Shaping a minibinder for a YdhG-like protein

The starting design is a 68-residue minibinder with three helices, modelled against strands and loops of a YdhG-like domain-containing protein from Micrococcales. Every structure and outcome here is computed, with nothing measured in a lab.

Starting design: MKKTRREREREAFQRFLELYEEIDTSDEFDRELIKELLEVVKELSSRGYGAYRSYFKPYEEAIEAALQ

Target: MTSTVDLYLDNLPDPWSRHTAEAVIIMIRESGALGEFIKWGSPYFSVNGRAVVKIHAAHDWIDVFFYRGSELRDPNELLGSEGKSSMRRVQIFRDQSVPDGVQDLIHQAIVHAERSGHSRDHE

Modelled complex:
């Protein structure tokens, strides 16, 4: 049987959106054993109860949100502009493939989430 | 202080991210904060920048449903 995230993918009506979101989810799953959930109708992924990555799929775009995106090294300039929020996104426009560098961002995000958990648990 | 159009758009999207993150991670339903997020989303969806309308429409609909 499939996960709730797999059911989400099966129910995406647009083929490009479904394929592209699936590609990102495969990258996430290959990067670690994250908790998978649906929140606000969209997949989100956690390490030790800390949100790491969330995906919103629309007809013309896929957004990959990184909750601690401000902490990540981003040599390919995928994450966009600075601000008070730590949250950043990679935007994938219709008919594009997932940009090079997204998997590295996911790996870094997992490391940062694990590090924050250790600090709080120790305190 | 002078700001370009691109800088204003970037600031609006950063405000969206700040509100979204706070609401998404909160244990509490804060109706006033959610209304503020809706105002930001409506502004972004109204700009006539091609992808913004279709991009923010799903967020707008979800937020409206959460408010009733």
């Amino acid at each position: 049987m499939t996960s709730t995230v797999d059911l989400y993918l099966d129910n995406l009506p647009d083929p490009w959106s479904r394929h592209t979101a699936e590609a990102v989810i495969i990258m996430i799953r290959e990067s670690g054993a994250l908790g998978e959930f649906i929140k606000w109708g969209s997949p989100y992924f956690s390490v030790n109860g800390r949100a790491v990555v969330k995906i919103h799929a629309a007809h013309d775009w896929i957004d990959v949100f990184f909750y601690r995106g401000s902490e990540l090294r981003d040599p390919n300039e995928l994450l966009g502009s600075e601000g008070k929020s730590s949250m950043r996104r990679v935007q994938i426009f219709r008919d594009q493939s997932v940009p090079d560098g997204v998997q590295d961002l996911i790996h870094q995000a997992i490391v940062h989430a694990e590090r924050s958990g250790h600090s709080r648990d120790h305190e | 202080m002078k700001k370009t159009r691109r800088e204003r758009e970037r600031e609006a999207f950063q405000r969206f991210l700040e509100l979204y993150e706070e609401i998404d991670t909160s244990d509490e339903f804060d109706r006033e904060l959610i209304k503020e997020l809706l105002e930001v989303v409506k502004e972004l969806s109204s700009r006539g920048y091609g992808a913004y309308r279709s991009y923010f429409k799903p967020y707008e609909e979800a937020i409206e449903a959460a408010l009733q």

On binder helix 1, Phe13 and Leu17 cover target Arg89, Phe65 and Met87, Glu21 hydrogen-bonds to target Ser85 and Ser86, and Asp24 forms a salt bridge with target Lys54. Helix 3 lies against target Trp61, Asp63, His56 and Trp40. Each candidate is made from the best design so far, called the reference, and compared with it. Residues belong to the binder unless marked as the target's.

1. Q: Is the candidate with Leu17→Asn, Glu18→Tyr and Pro58→Leu predicted to outperform the reference at binding? A: No, it underperforms. In the reference, Leu17 rests on target Phe65 and Met87, Glu18 lies against target Lys84, and Pro58 grazes target Ala58. The candidate cannot be placed reliably on the target. A polar asparagine may suit that greasy patch poorly, though the other changes could also matter.

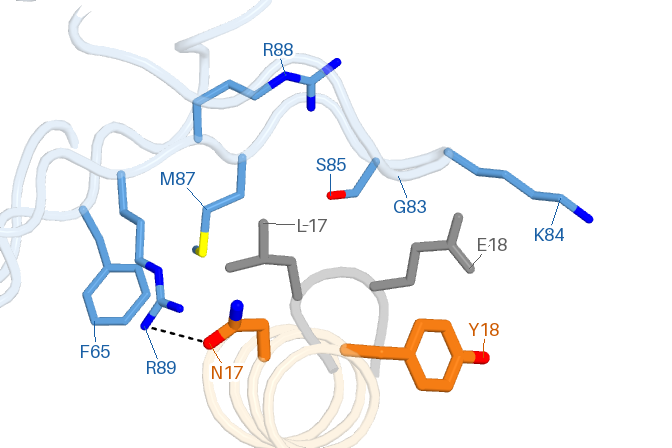
Leu17→Asn and Glu18→Tyr, with old side chains in gray, new ones in orange, and target residues including Phe65, Lys84 and Met87 in blue. Dashes in these pictures mark polar contacts in a single prediction; the text counts only contacts that most of the models share.

2. Q: Is predicted binding impaired by Tyr59→Phe and Ala62→Leu? A: Not at all; it's enhanced, and this candidate becomes the reference. On helix 3, position 59 loses its hydroxyl and shifts from target His56 and Phe65 to target Trp40. Leu62 packs against that same tryptophan, which alanine hardly reached, and Ile34 joins from helix 2. Better covering of the broad indole ring plausibly outweighs a lost hydrogen bond between Gln14 and target Ser81.

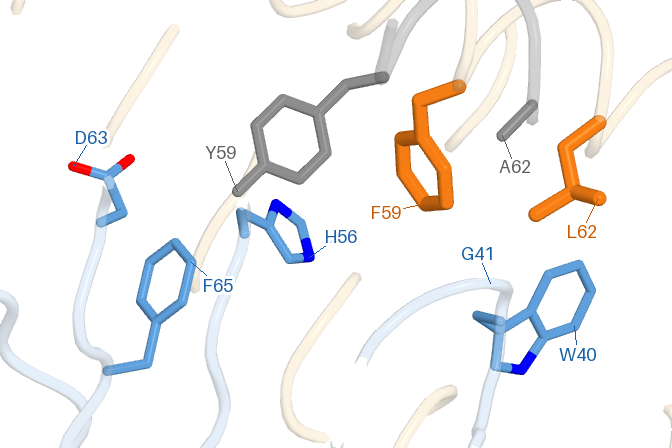
Tyr59→Phe and Ala62→Leu beside target Trp40, His56 and Phe65.

3. Q: Are Leu17→Val and Leu37→Trp likely to harm modelled binding? A: Yes, they are likely harmful, so the reference stays. Valine shortens a side chain that touches target Phe65 and Met87, while tryptophan adds bulk at a helix 2 position with no consistent target contact. No dependable bound arrangement emerges, so the contacts cannot say why the pair fares worse.

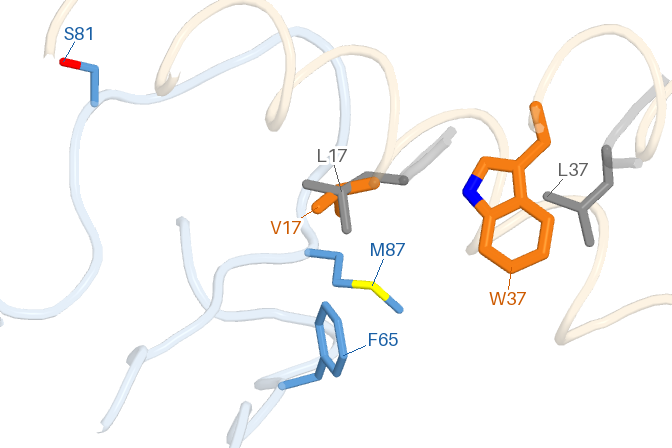
Leu17→Val and Leu37→Trp, with target Phe65, Ser81 and Met87.

4. Q: Do Phe13→Leu, Tyr20→Phe and Glu21→Asp improve predicted binding? A: No, they make it much worse. In the reference, Phe13 lies on target Phe65 and Arg89, Tyr20 hydrogen-bonds to target Lys54 and His56, and Glu21 reaches target Ser85 and Ser86. The shorter aspartate may fall short of those serines, or position 13 may miss its ring, but the candidate's placement is too uncertain to tell.

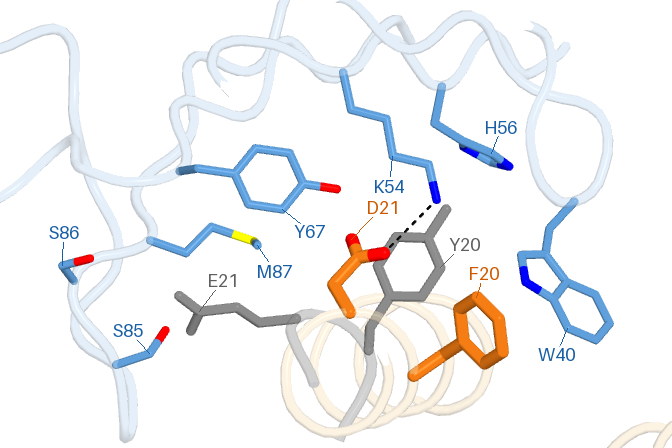
Glu21→Asp and Tyr20→Phe near target Lys54, His56, Ser85 and Ser86.

5. Q: Is the candidate with Asp24→Glu and Tyr55→Trp expected to bind better than the reference? A: No, it underperforms by a wide margin. Besides its salt bridge, Asp24 hydrogen-bonds to target Tyr67 and makes a backbone hydrogen bond with target Lys39. Tyr55 hydrogen-bonds to target His56 and Asp63. Both replacements are larger and could upset these distance-sensitive bonds, although there is no trustworthy complex to inspect.

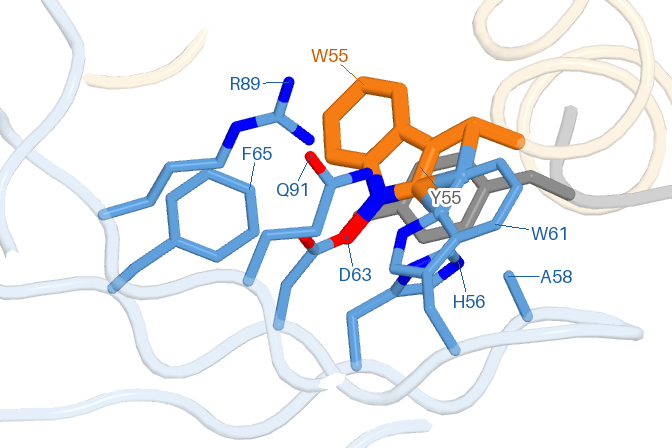
Tyr55→Trp among target His56, Ala58, Trp61 and Asp63.

6. Q: Is computed binding impaired by Asp24→Tyr, Thr25→Glu and Ile34→Met? A: Yes, severely. Tyrosine removes the charge that pairs with target Lys54, while the other changes alter side chains resting on target Tyr67 and Trp40, respectively. The candidate finds no convincing position. Disruption of the polar network around Asp24 is a reasonable explanation, but that change is not tested alone.

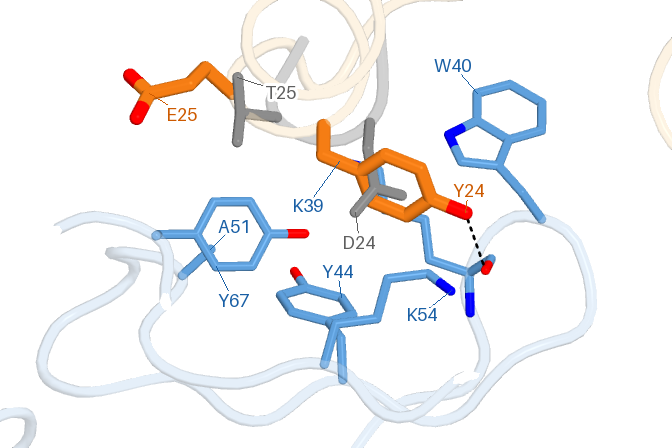
Asp24→Tyr and Thr25→Glu near target Lys39, Lys54 and Tyr67.

7. Q: Are Phe13→Trp and Ile34→Tyr likely to harm predicted binding? A: Yes, they are likely harmful. Trp13 keeps target Arg89 but trades target Phe65 for Trp61, and Tyr34 stays on target Trp40. Packing shifts around Tyr20 and Asp24, and Tyr55 loses its hydrogen bond to target His56. The larger rings may therefore nudge the whole interface into a poorer fit.

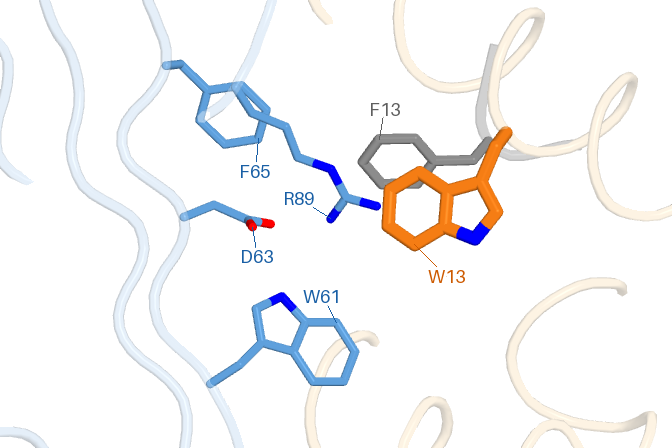
Phe13→Trp with target Trp61, Phe65 and Arg89.

8. Q: Do Phe13→Trp, Ala51→Gln and Ser54→Lys improve modelled binding? A: No, they make it far worse. In the reference, Phe13 meets target Phe65 and Arg89, Ala51 sits against target Asp60 and Trp61, and Ser54 brushes target Asp60. Longer side chains could crowd this part of helix 3, but with the candidate's docking unresolved, that remains a guess.

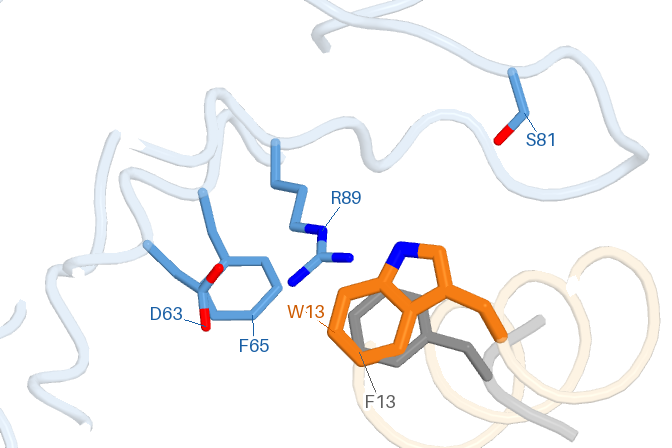
Phe13→Trp near target Phe65, Ser81 and Arg89.

9. Q: Is the candidate with Phe13→Tyr, Phe16→Ile and Leu62→Ser predicted to outperform the reference? A: No, it underperforms. Tyrosine adds a hydroxyl to the ring lying on target Phe65 and Arg89, and isoleucine replaces a ring that only skims target His56 and Phe65. Serine removes the leucine covering target Trp40, a plausible cost, though the new contacts cannot be read reliably.

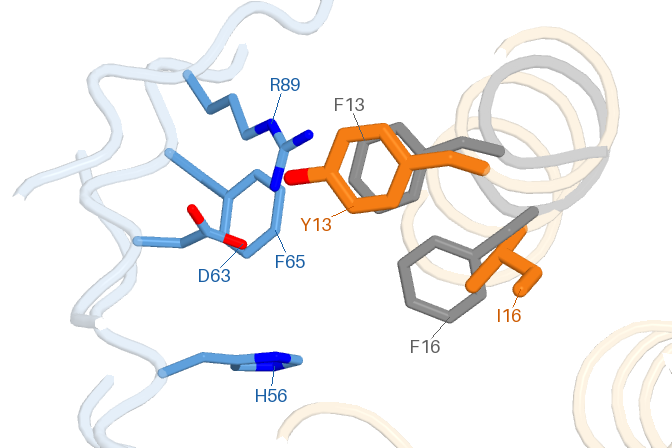
Phe13→Tyr and Phe16→Ile, laid onto the reference's pose, near target His56, Phe65 and Arg89.

10. Q: Is predicted binding impaired by Leu17→Val, Tyr20→Leu and Ser54→Asp? A: Not at all; it's greatly enhanced, and all three changes enter the reference. Val17 keeps target Met87 but leaves target Phe65. Leu20 still lies against target Lys54, without tyrosine's hydrogen bonds. Where serine only grazed target Asp60, Asp54 hydrogen-bonds to the backbone of target His59. At target His56, Phe59 gains packing and Tyr55 switches to a backbone hydrogen bond. Smaller helix 1 side chains may let helix 3 settle while aspartate holds the loop, but the credit belongs to the set.

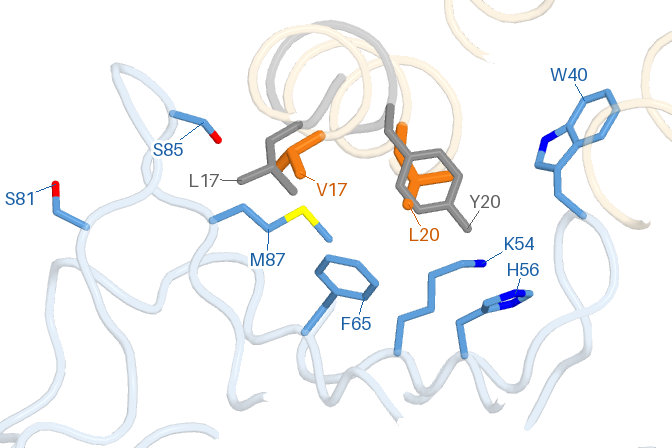
Tyr20→Leu and Leu17→Val beside target Lys54, His56, Phe65 and Met87.

11. Q: Are Phe13→Trp and Gln14→Glu likely to harm computed binding? A: No, they are likely neutral, and the reference stays. Trp13 keeps target Arg89 and adds target Phe65. Glu14 rests against target Gly83, whereas glutamine lightly touched target Glu82. This edge appears to tolerate a larger ring here, but the added contacts bring no clear gain.

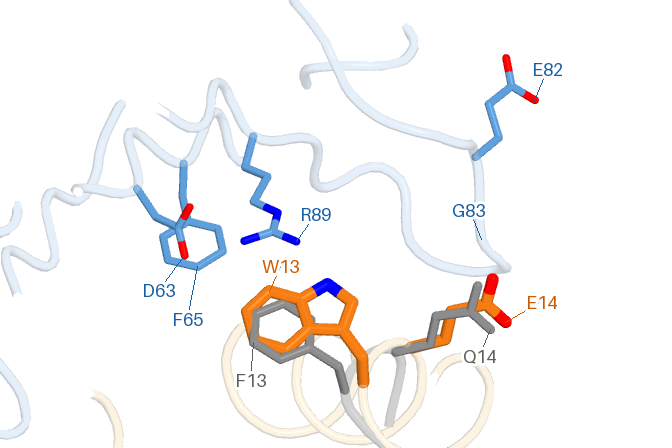
Phe13→Trp and Gln14→Glu with target Phe65, Glu82, Gly83 and Arg89.

12. Q: Do Asp54→Leu and Leu62→Ile improve predicted binding? A: No, they are roughly neutral and are not kept. Leu54 packs against target His59 in place of the hydrogen bond. Ile62 stays on target Trp40, although Phe59 loses touch with that ring. The Asp54 hydrogen bond thus seems replaceable, perhaps because packing compensates.

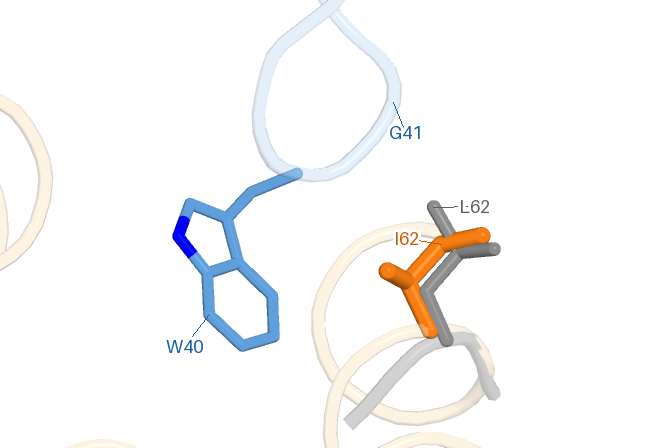
Leu62→Ile beside target Trp40 and Gly41.

13. Q: Is the candidate with Val17→Leu and Glu18→Arg expected to outperform the reference at binding? A: No, it underperforms. Leu17 regains target Phe65, and Arg18, like the glutamate before it, hardly reaches target Ser85. Meanwhile, Glu21 loses its packing with target Met87, and Ala51 with target Asp60. Extra bulk at 17 or the charge reversal near target Lys84 could be responsible.

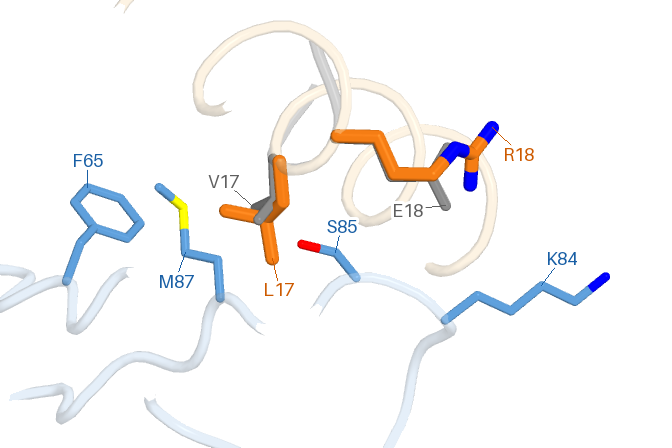
Val17→Leu and Glu18→Arg near target Phe65, Lys84, Ser85 and Met87.

14. Q: Is modelled binding impaired by Ile23→Ala and Leu37→Trp? A: Not at all; it's enhanced, making this the new reference. Ala23 still touches target Trp40 and adds a backbone hydrogen bond to it, while Trp37 reaches that ring, as leucine did not. Asp24 gains target Tyr44, though Glu21 loses its bond to target Ser86 and Ala51 leaves target Trp61. Trp37 also appears in the unsuccessful candidate 3, so it may depend on its surroundings, perhaps on room freed by alanine.

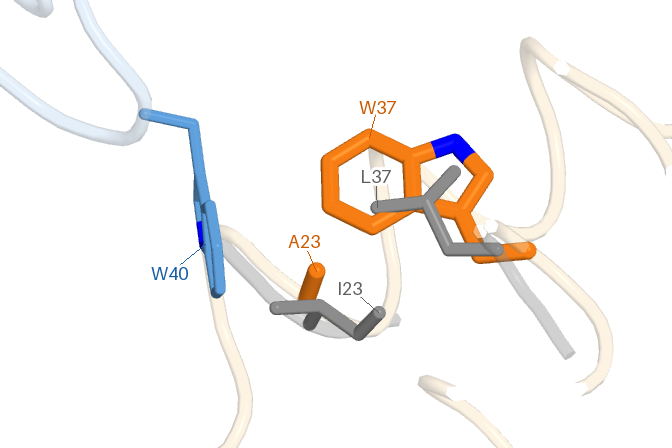
Ile23→Ala and Leu37→Trp with target Trp40.

15. Q: Are Asp24→Asn and Phe59→Asn likely to harm predicted binding? A: Yes, they are likely very harmful. Asn24 keeps aspartate's shape but lacks the charge for a salt bridge with target Lys54, and Asn59 gives up the ring lying on target Trp40 and His56. Either loss could matter, and the modelled complex is too doubtful to separate them.

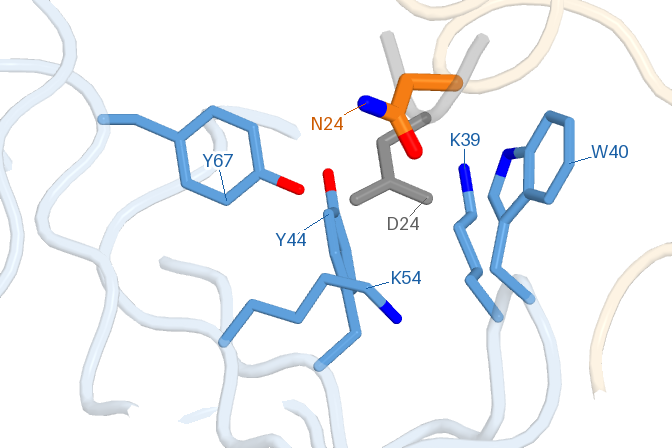
Asp24→Asn among target Lys39, Tyr44, Lys54 and Tyr67.

16. Q: Do Arg53→Val and Ala65→Glu improve computed binding? A: No, they make it much worse. Neither position touches the target consistently, before or after. Asp54 loses its hydrogen bond to target His59 and Ala51 regains target Trp61, which hardly explains so large a drop. An indirect effect is possible, since valine is a poor helix former and both changes make the binder more negative.

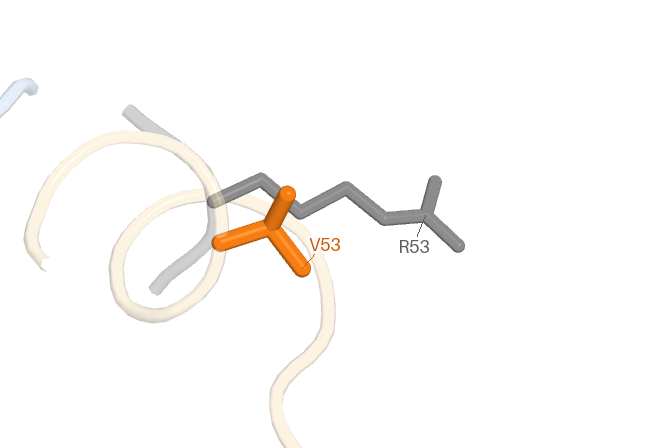
Arg53→Val, with no target residue close enough to be drawn.

The best design overall is candidate 14, predicted to bind far better than the start. It carries Leu17→Val, Tyr20→Leu, Ile23→Ala, Leu37→Trp, Ser54→Asp, Tyr59→Phe and Ala62→Leu.

Final design: MKKTRREREREAFQRFVELLEEADTSDEFDRELIKEWLEVVKELSSRGYGAYRDYFKPFEELIEAALQ

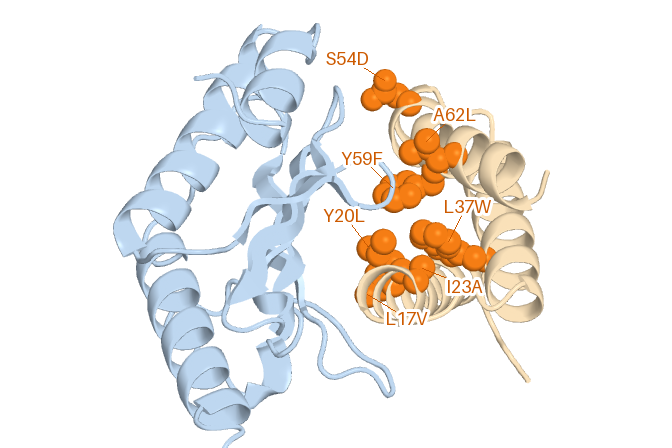
The whole final complex, with the target in pale blue, the binder in pale orange, and side chains that differ from the start as orange spheres.

Against this target, the predictions favor a nonpolar cradle for its Trp40, built from all three binder helices: a small Ala23, aromatic Trp37 and Phe59, and aliphatic Ile34, Leu62, Ile63 and Ala66. They also favor keeping the polar anchors, with Asp24 at target Lys54 and Tyr67, Glu21 at target Ser85, and Tyr55 at target His56 and Asp63. Every candidate altering one of these fares much worse, though always alongside other changes.

Over target Phe65, Met87 and Lys54, the predictions favor modest hydrophobic side chains, Val17 together with Leu20, and an aromatic residue at 13 against target Arg89. Position 54 appears to accept aspartate or leucine beside target His59. Judging from combined changes, they disfavor small polar residues at 17, 59 and 62, replacements for Ile34, and added bulk at 51. They also caution against treating helix 3 positions without target contacts as free to change.